The starting design is a nanobody (VHH) that sits against a mostly helical surface of the general stress protein CsbD from Chryseobacterium. All structures and binding outcomes described here come from computed models of the complex, not from measurements.

Target sequence: METNHNRPRIPFKITGDWKTQSKQLKEKFSVLTDWDLLFTEGKERELIEKVGNRLRKNREEVIDLLKYMNLSSI

Starting nanobody: EVQLVESGGGLVQAGGSLRLSCAASGSISNIEEMGWYRQAPGKQRVVVASISSSGITKYSNSVKGRFTISRDNAKNTVYLQMNSLKPEDTAVYYCWLFVGSVRLYWGQGTQVTVSS

In silico complex, binder last:
């Protein structure tokens, strides 16, 4: 995927309608709870860790998943 | 690894049509969903359309009835047929794919310009 040499490091930020994205994420992964997906602006790291622990995914995989949720929330 | 090659963009008059293609190179299994988004200069990204591995399609309201997304699973290719094009459709169009619930890939974009 991304190498550390060729892409600027931009902190991941949740954008768009998180209510819709989190609902869709729960539908995709039924093990996630509302508590896992509780999000406060600026707390992206904590959200990523909670989702990663629940889904057995590393940080990069969770970030890709969250980006996908944004792209697929029509 | 995975590379996406977009084609089919260009200049077209309003009311015209274009067909975008995006082929994923490499040996890829479990492409769960493929889609398109677009971005015009100085504007936020706009989601356009997606298609799941089972063929379920989704469209933004701004393109419903005018655009059709399809995929060829044997070629790992997604298509966007764009009809009745309008000047507001002018943007760089990016394809993306989501693989195995873990990886998001996206292309470099293809320019679509619709003149009035």
């Amino acid at each position: 995927m991304e190498t550390n040499h060729n892409r600027p490091r931009i902190p991941f930020k949740i954008t768009g309608d998180w209510k819709t994205q989190s609902k869709q994420l729960k539908e995709k992964f039924s093990v996630l709870t509302d508590w896992d997906l509780l999000f406060t602006e600026g707390k992206e790291r904590e959200l990523i860790e909670k989702v990663g622990n629940r889904l057995r995914k590393n940080r990069e995989e969770v970030i890709d998943l969250l980006k996908y949720m944004n792209l697929s929330s029509i | 690894e995975v590379q996406l090659v977009e084609s089919g963009g260009g200049l077209v008059q309003a009311g015209g049509s274009l067909r975008l293609s995006c082929a994923a190179s490499g040996s890829i299994s479990n492409i769960e969903e493929m889609g398109w988004y677009r971005q015009a200069p100085g504007k936020q990204r706009v989601v356009v359309a997606s298609i799941s591995s089972s063929g379920i399609t989704k469209y933004s309201n701004s393109v419903k009835g005018r655009f059709t997304i399809s995929r060829d699973n044997a070629k790992n290719t997604v298509y966007l047929q764009m009809n009745s094009l309008k000047p507001e459709d002018t943007a760089v169009y990016y394809c993306w794919l989501f693989v195995g619930s873990v990886r998001l890939y996206w292309g470099q974009g293809t320019q679509v310009t619709v003149s009035s």

Residues are numbered sequentially along each chain, not by an antibody scheme. The binder's CDR3 loop lays W96, F98, V102 and L104 along the target helix that carries E61, D64, L65, K67, Y68 and L71. From CDR1, E32 forms a salt bridge with target K28, and E33 hydrogen-bonds to target Y68. Framework residues Y37 and V47 rest on target L71, while K58 in CDR2 reaches S72 and I74 at the target's C-terminus. Each step makes substitutions in the incumbent, the best binder design so far.

## Step 1: positions 54 and 98

S54->G + F98->Y alters a CDR2 serine with no steady target contact and a phenylalanine lying on target L65 and Y68. The variant is a better predicted binder and becomes the incumbent. Y98 keeps the same packing. Elsewhere, binder E33 and K58 gain hydrogen bonds to target S72, and binder R103 gains a salt bridge with target E60. The benefit may therefore be indirect, and neither substitution can claim it alone.

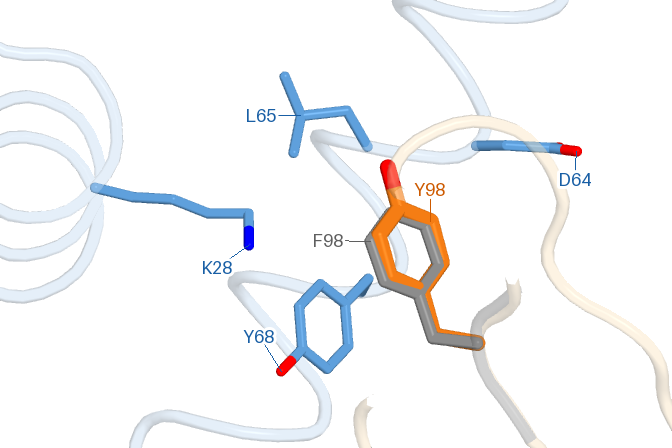
F98->Y beside target L65 and Y68, with the old side chain gray, the new one orange and target residues blue. The close-ups each come from a single predicted structure, whose polar contacts are dashed; the discussion ignores those that don't recur across predictions.

## Step 2: positions 50 and 103

In S50->I + R103->H, the serine grazes target I74 and the arginine pairs with target E60 and D64. The variant comes out behind in the prediction. H103 loses the salt bridges, I50 presses on target S72 and I74, and the binder shifts, losing its hydrogen bonds to S72. Lost charge and added bulk are both plausible causes.

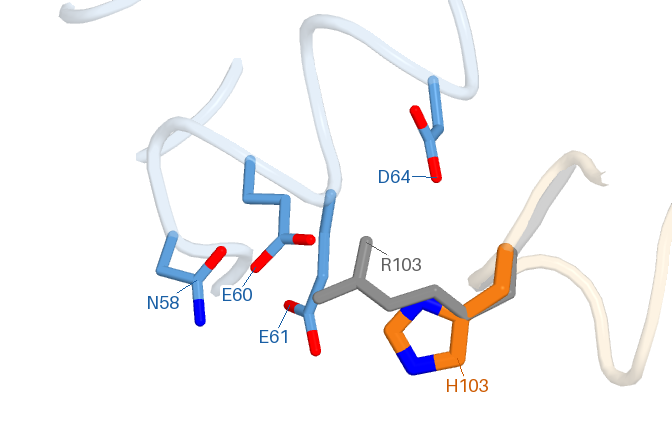
R103->H near target E60 and D64.

## Step 3: positions 96 and 104

W96->F + L104->Y changes a tryptophan resting on target Y68 and L71, and a leucine that fits against target D64, K67 and L71 while its backbone hydrogen-bonds to D64. The pair is predicted to diminish binding sharply. No reliable pose emerges, so the reason is conjecture: a smaller ring at 96 may leave a gap, or tyrosine at 104 may crowd the helix.

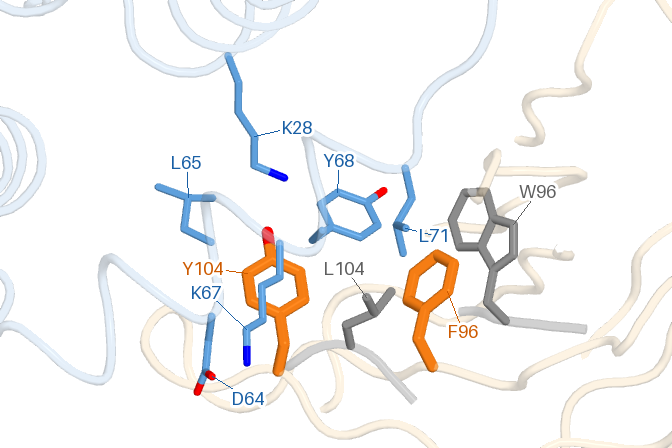
W96->F + L104->Y with target D64, K67, Y68 and L71.

## Step 4: positions 50 and 98

S50->A + Y98->D replaces the serine at the edge of target I74 and the ring covering target L65 and Y68. This is a far poorer predicted binder, and it cannot be placed with confidence. Aspartate is the likelier cause, since it would put a charge against nonpolar surface and near the acidic target D64.

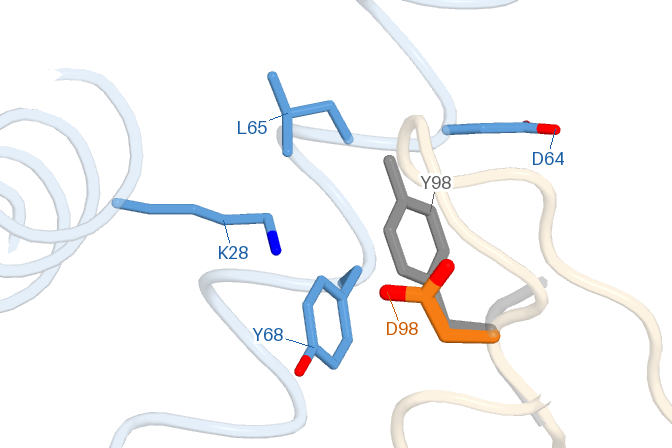
Y98->D laid onto the incumbent's pose, near target D64, L65 and Y68.

## Step 5: positions 98 and 104

Y98->W + L104->N enlarges the ring on target L65 and Y68 and puts an amide where leucine meets target D64, K67 and L71. The variant falls far behind in the prediction, and its position on the target is uncertain. Asparagine would be a poor substitute for leucine's nonpolar surface, and tryptophan may be too large for its site.

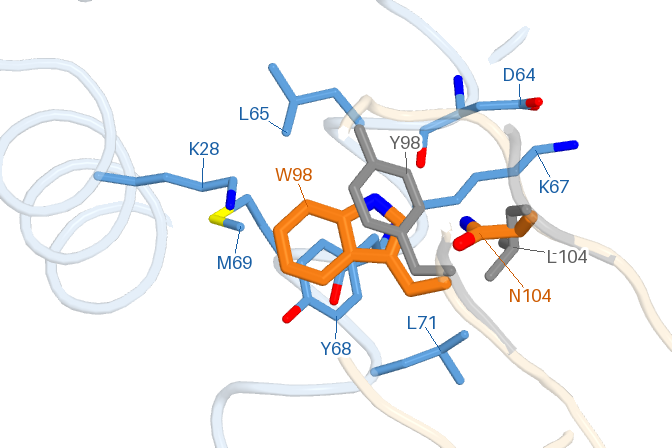
Y98->W + L104->N laid onto the incumbent's pose, with target L65, K67, Y68 and L71.

## Step 6: positions 101 and 104

S101->A + L104->A trims a serine whose backbone hydrogen-bonds to target K57, along with the leucine on the target helix. Predicted binding is greatly diminished, and no dependable arrangement appears. Alanine can still make backbone hydrogen bonds, so the loss of leucine's packing is the more natural explanation.

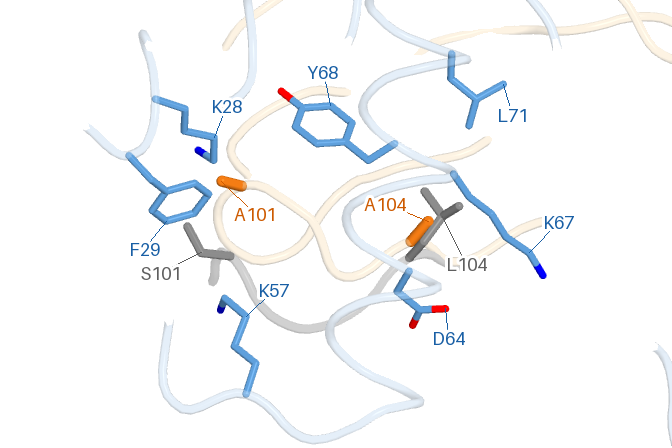
S101->A + L104->A laid onto the incumbent's pose, with target K57, D64, K67 and L71.

## Step 7: positions 58, 59 and 102

Before K58->R + Y59->F + V102->I, the lysine hydrogen-bonds to target S72 and leans on I74, the tyrosine brushes target I74, and the valine touches target E61. The result is a poorer predicted binder. F59 and I102 behave like their predecessors, but R58 keeps only the bond to the target S72 backbone, and binder E33 loses its bond to that serine. Arginine may fit this polar cluster less well than lysine.

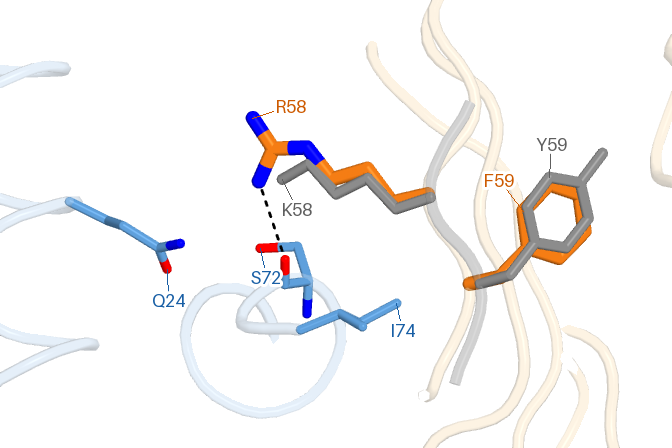
K58->R + Y59->F beside target S72 and I74.

## Step 8: positions 28 and 102

I28->V + V102->F shortens a CDR1 residue with no lasting target contact and enlarges the valine on target E61. The variant comes out ahead in the prediction, and both substitutions are carried forward. F102 reaches target F29, L55, K57 and L65 as well as E61. Filling this largely nonpolar pocket probably outweighs the loss of binder S101's hydrogen bond to target K57 and binder R103's salt bridge with target E60.

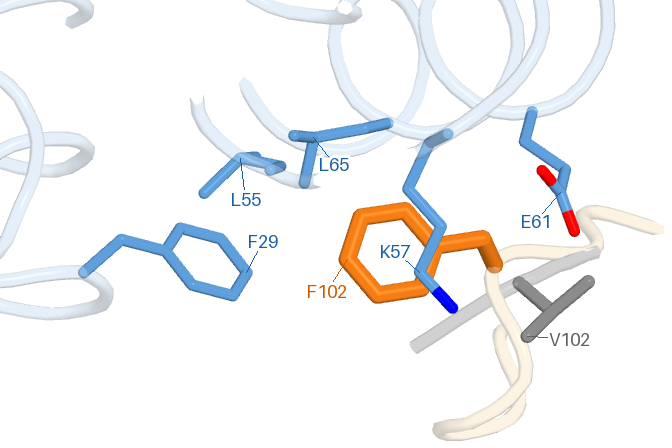
V102->F among target F29, L55, K57, E61 and L65.

## Step 9: positions 28, 54 and 98

V28->I + G54->D + Y98->F changes two residues without steady target contacts and removes the hydroxyl from the ring on target L65 and Y68. Predicted binding is essentially unchanged, so the incumbent stays. F98 packs as tyrosine does, suggesting that the ring matters more than its hydroxyl. Restoring binder I28 at no evident cost also points to F102 as the source of the previous gain.

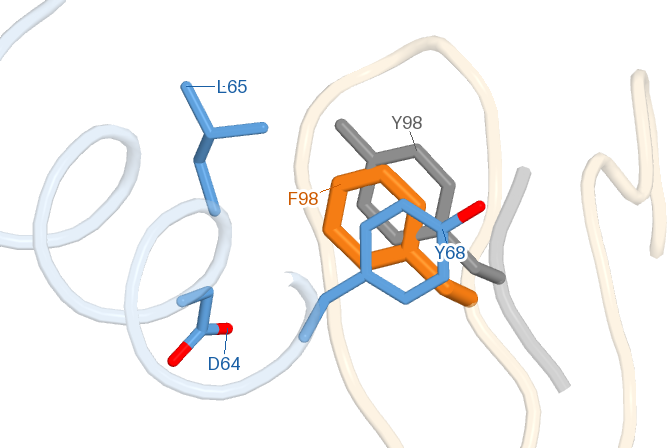
Y98->F with target D64, L65 and Y68.

## Step 10: positions 50, 59 and 102

S50->G + Y59->W + F102->L alters two residues that skim target I74, together with the phenylalanine in the pocket. The variant is a much poorer predicted binder. L102 does not reach target F29 or L55, G50 makes no steady contact, and W59 still only skims target I74. The pose moves, with binder Y37 leaving target L71 and binder E33 and K58 losing hydrogen bonds to target S72. An underfilled pocket probably contributes.

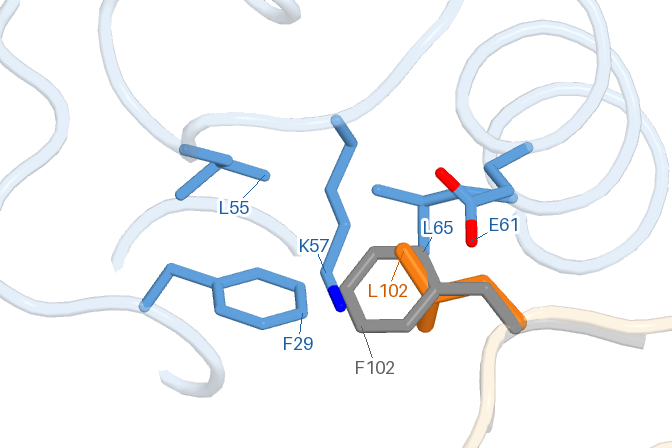
F102->L among target F29, L55, K57, E61 and L65.

## Step 11: positions 102 and 104

F102->R + L104->Y exchanges the ring beside target F29, L55 and L65 and the leucine against target D64, K67 and L71. It comes out far behind in the prediction, without a credible pose. Burying arginine's charge could be costly, and tyrosine at 104 is already suspect from step 3.

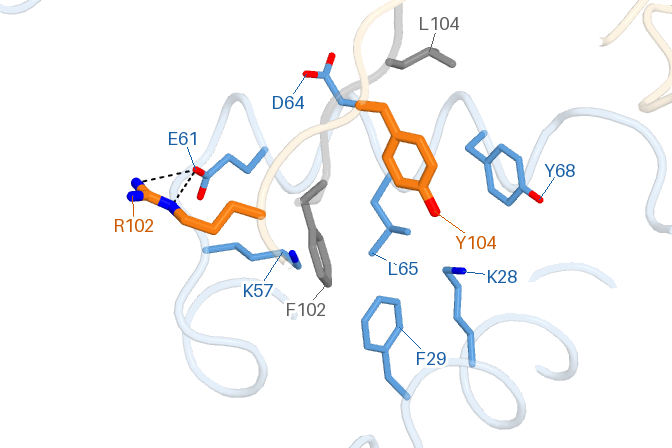
F102->R + L104->Y with target F29, K57, E61, D64 and L65.

## Step 12: positions 33 and 98

E33->I + Y98->P replaces the glutamate that hydrogen-bonds to target Y68 and S72, and the ring on target L65 and Y68. The pair is predicted to diminish binding severely, and the binder finds no well-defined seat. Isoleucine cannot make those hydrogen bonds, while proline removes the aromatic surface and may distort CDR3.

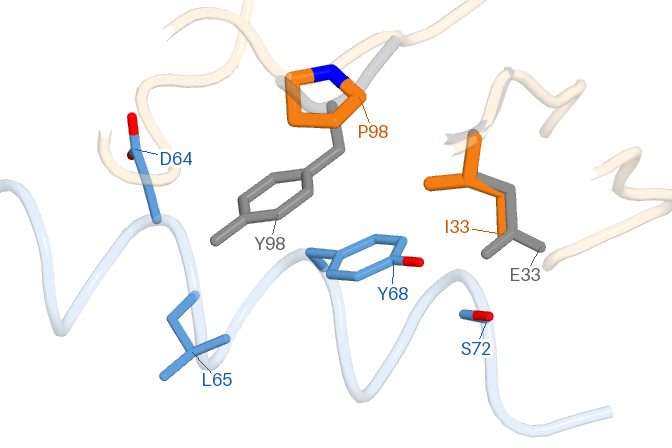
E33->I + Y98->P laid onto the incumbent's pose, near target L65, Y68 and S72.

## Step 13: positions 33 and 102

E33->K + F102->W reverses the charge facing target Y68 and S72 and enlarges the ring in the pocket around target L55. This is a far poorer predicted binder. W102 touches the same residues as phenylalanine. K33 still lies on target Y68 but loses glutamate's hydrogen bonds, and binder K58 loses its bonds to target S72. New contacts from binder E32 to target Y68 and binder W106 to target N6 do not compensate. The disrupted polar cluster seems the main cost, though tryptophan is not tested alone.

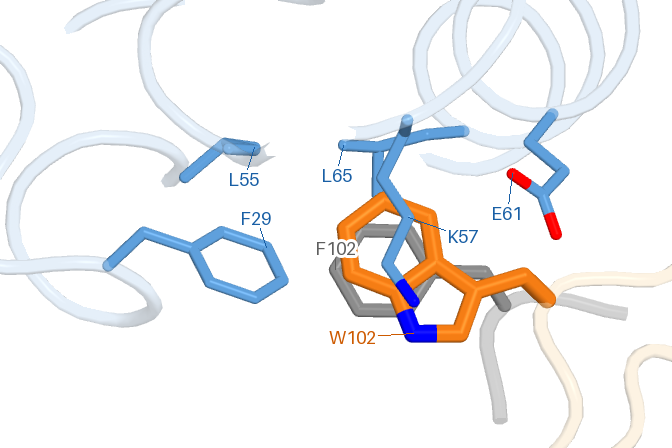
F102->W among target F29, L55, K57, E61 and L65.

## Step 14: positions 50 and 102

S50->L + F102->M changes the serine bordering target I74 and, again, the pocket's phenylalanine. The variant comes out behind in the prediction. M102 keeps most pocket contacts but misses target L55. L50 presses on target S72 and I74, and the binder's hydrogen bonds to S72 disappear. The same loss accompanies isoleucine in step 2, suggesting that bulk at 50 interferes with those bonds.

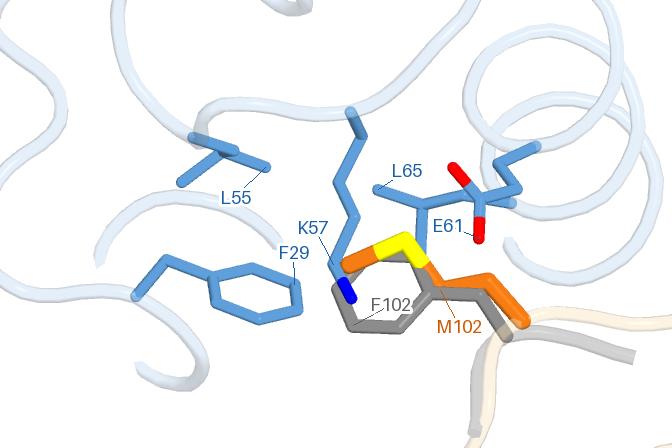
F102->M among target F29, L55, K57, E61 and L65.

## Step 15: positions 98 and 102

Y98->V + F102->E replaces both rings that meet target L65, one also touching Y68 and the other F29 and L55. Predicted binding drops steeply, and no trustworthy pose is found. Valine probably covers too little of the helix, and glutamate would bring a negative charge into the pocket beside target E61.

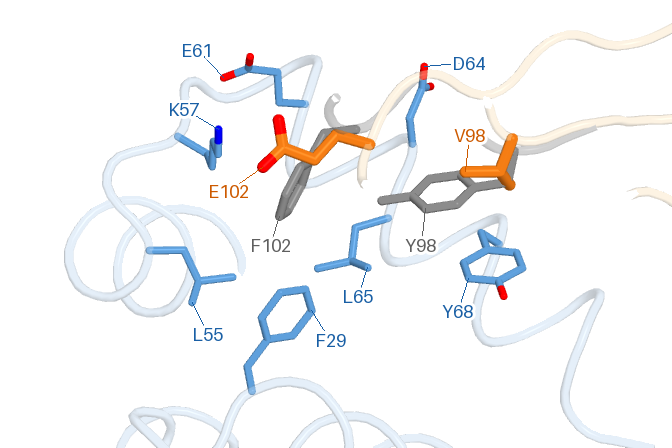
Y98->V + F102->E laid onto the incumbent's pose, with target F29, L55, E61, L65 and Y68.

## Step 16: positions 98 and 102 again

Y98->R + F102->H gives the same sites on target L65 a positive side chain and a small polar ring. The variant lands far behind in the prediction, with its placement unresolved. Although target E61 and D64 are nearby, these sites appear to need nonpolar packing more than a complementary charge.

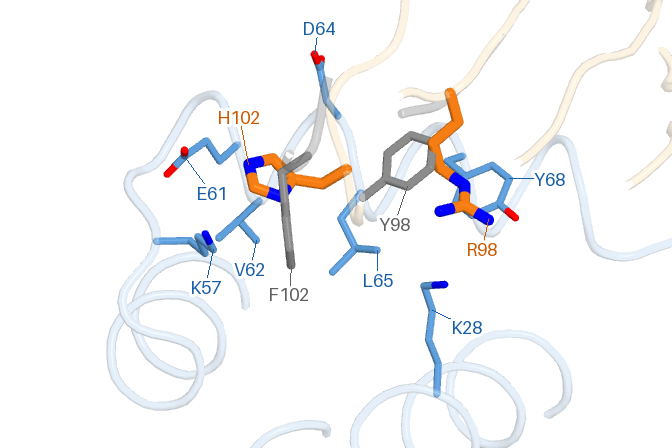
Y98->R + F102->H laid onto the incumbent's pose, with target E61, D64, L65 and Y68.

## Step 17: positions 33 and 104

E33->Y + L104->H puts rings in place of the glutamate bonded to target Y68 and S72 and the leucine on target D64, K67 and L71. The result is a much poorer predicted binder with no convincing pose. Tyrosine probably cannot reproduce the carboxylate's hydrogen bonds, and histidine may be too polar or too flat for leucine's site.

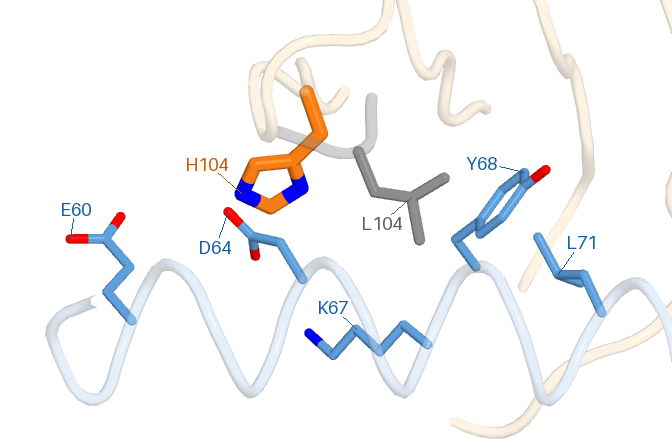
L104->H beside target D64, K67, Y68 and L71.

## Step 18: positions 30, 99 and 100

N30->G + V99->L + G100->R changes residues in CDR1 and CDR3 that have no steady contact with the target. The combination is predicted to boost binding and becomes the incumbent. The new residues make no steady contact either, so the gain has no direct explanation. Elsewhere, binder E32 now rests on target Y68, binder Y98 extends to target D64, and binder R103 regains its salt bridge with target E60. A subtle change in loop shape may be responsible.

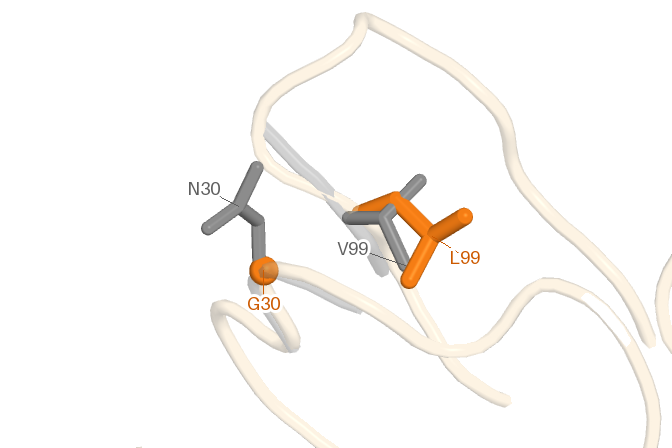
N30->G + V99->L, with no target residue close enough to be drawn.

## The final design

The design from step 18 is the best overall and a far better predicted binder than the start, with a confidently modelled interface. It carries I28->V + N30->G + S54->G + F98->Y + V99->L + G100->R + V102->F.

Final nanobody: EVQLVESGGGLVQAGGSLRLSCAASGSVSGIEEMGWYRQAPGKQRVVVASISSGGITKYSNSVKGRFTISRDNAKNTVYLQMNSLKPEDTAVYYCWLYLRSFRLYWGQGTQVTVSS

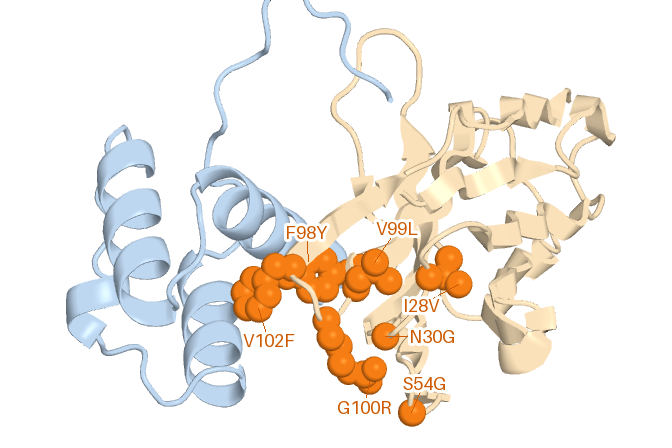
The whole final complex, with the target pale blue, the binder pale orange and side chains that differ from the start as orange spheres.

The predictions favor a binder that lays a nonpolar CDR3 surface along the target helix. At binder position 102, they favor phenylalanine, which spans the pocket formed by target F29, L55, K57, E61 and L65. Position 98 takes either tyrosine or phenylalanine over target L65 and Y68. Binder W96 and L104 continue the packing toward target L71, supported by framework Y37 and V47.

Around this core, the favored designs keep specific polar partners: binder E33 for target Y68 and S72, binder K58 for target S72, binder E32 for target K28, and binder R103 for target E60. A small serine at binder position 50 appears to leave room for the bonds to target S72.

The predictions disfavor designs with charged or small replacements for the rings at 98 and 102, bulky residues at 50, or any tested replacement of binder E33 or L104. Because these substitutions come in combinations, their individual costs remain inferences. Loop positions without direct contacts, such as 28, 30, 54, 99 and 100, appear to offer the most room for variation.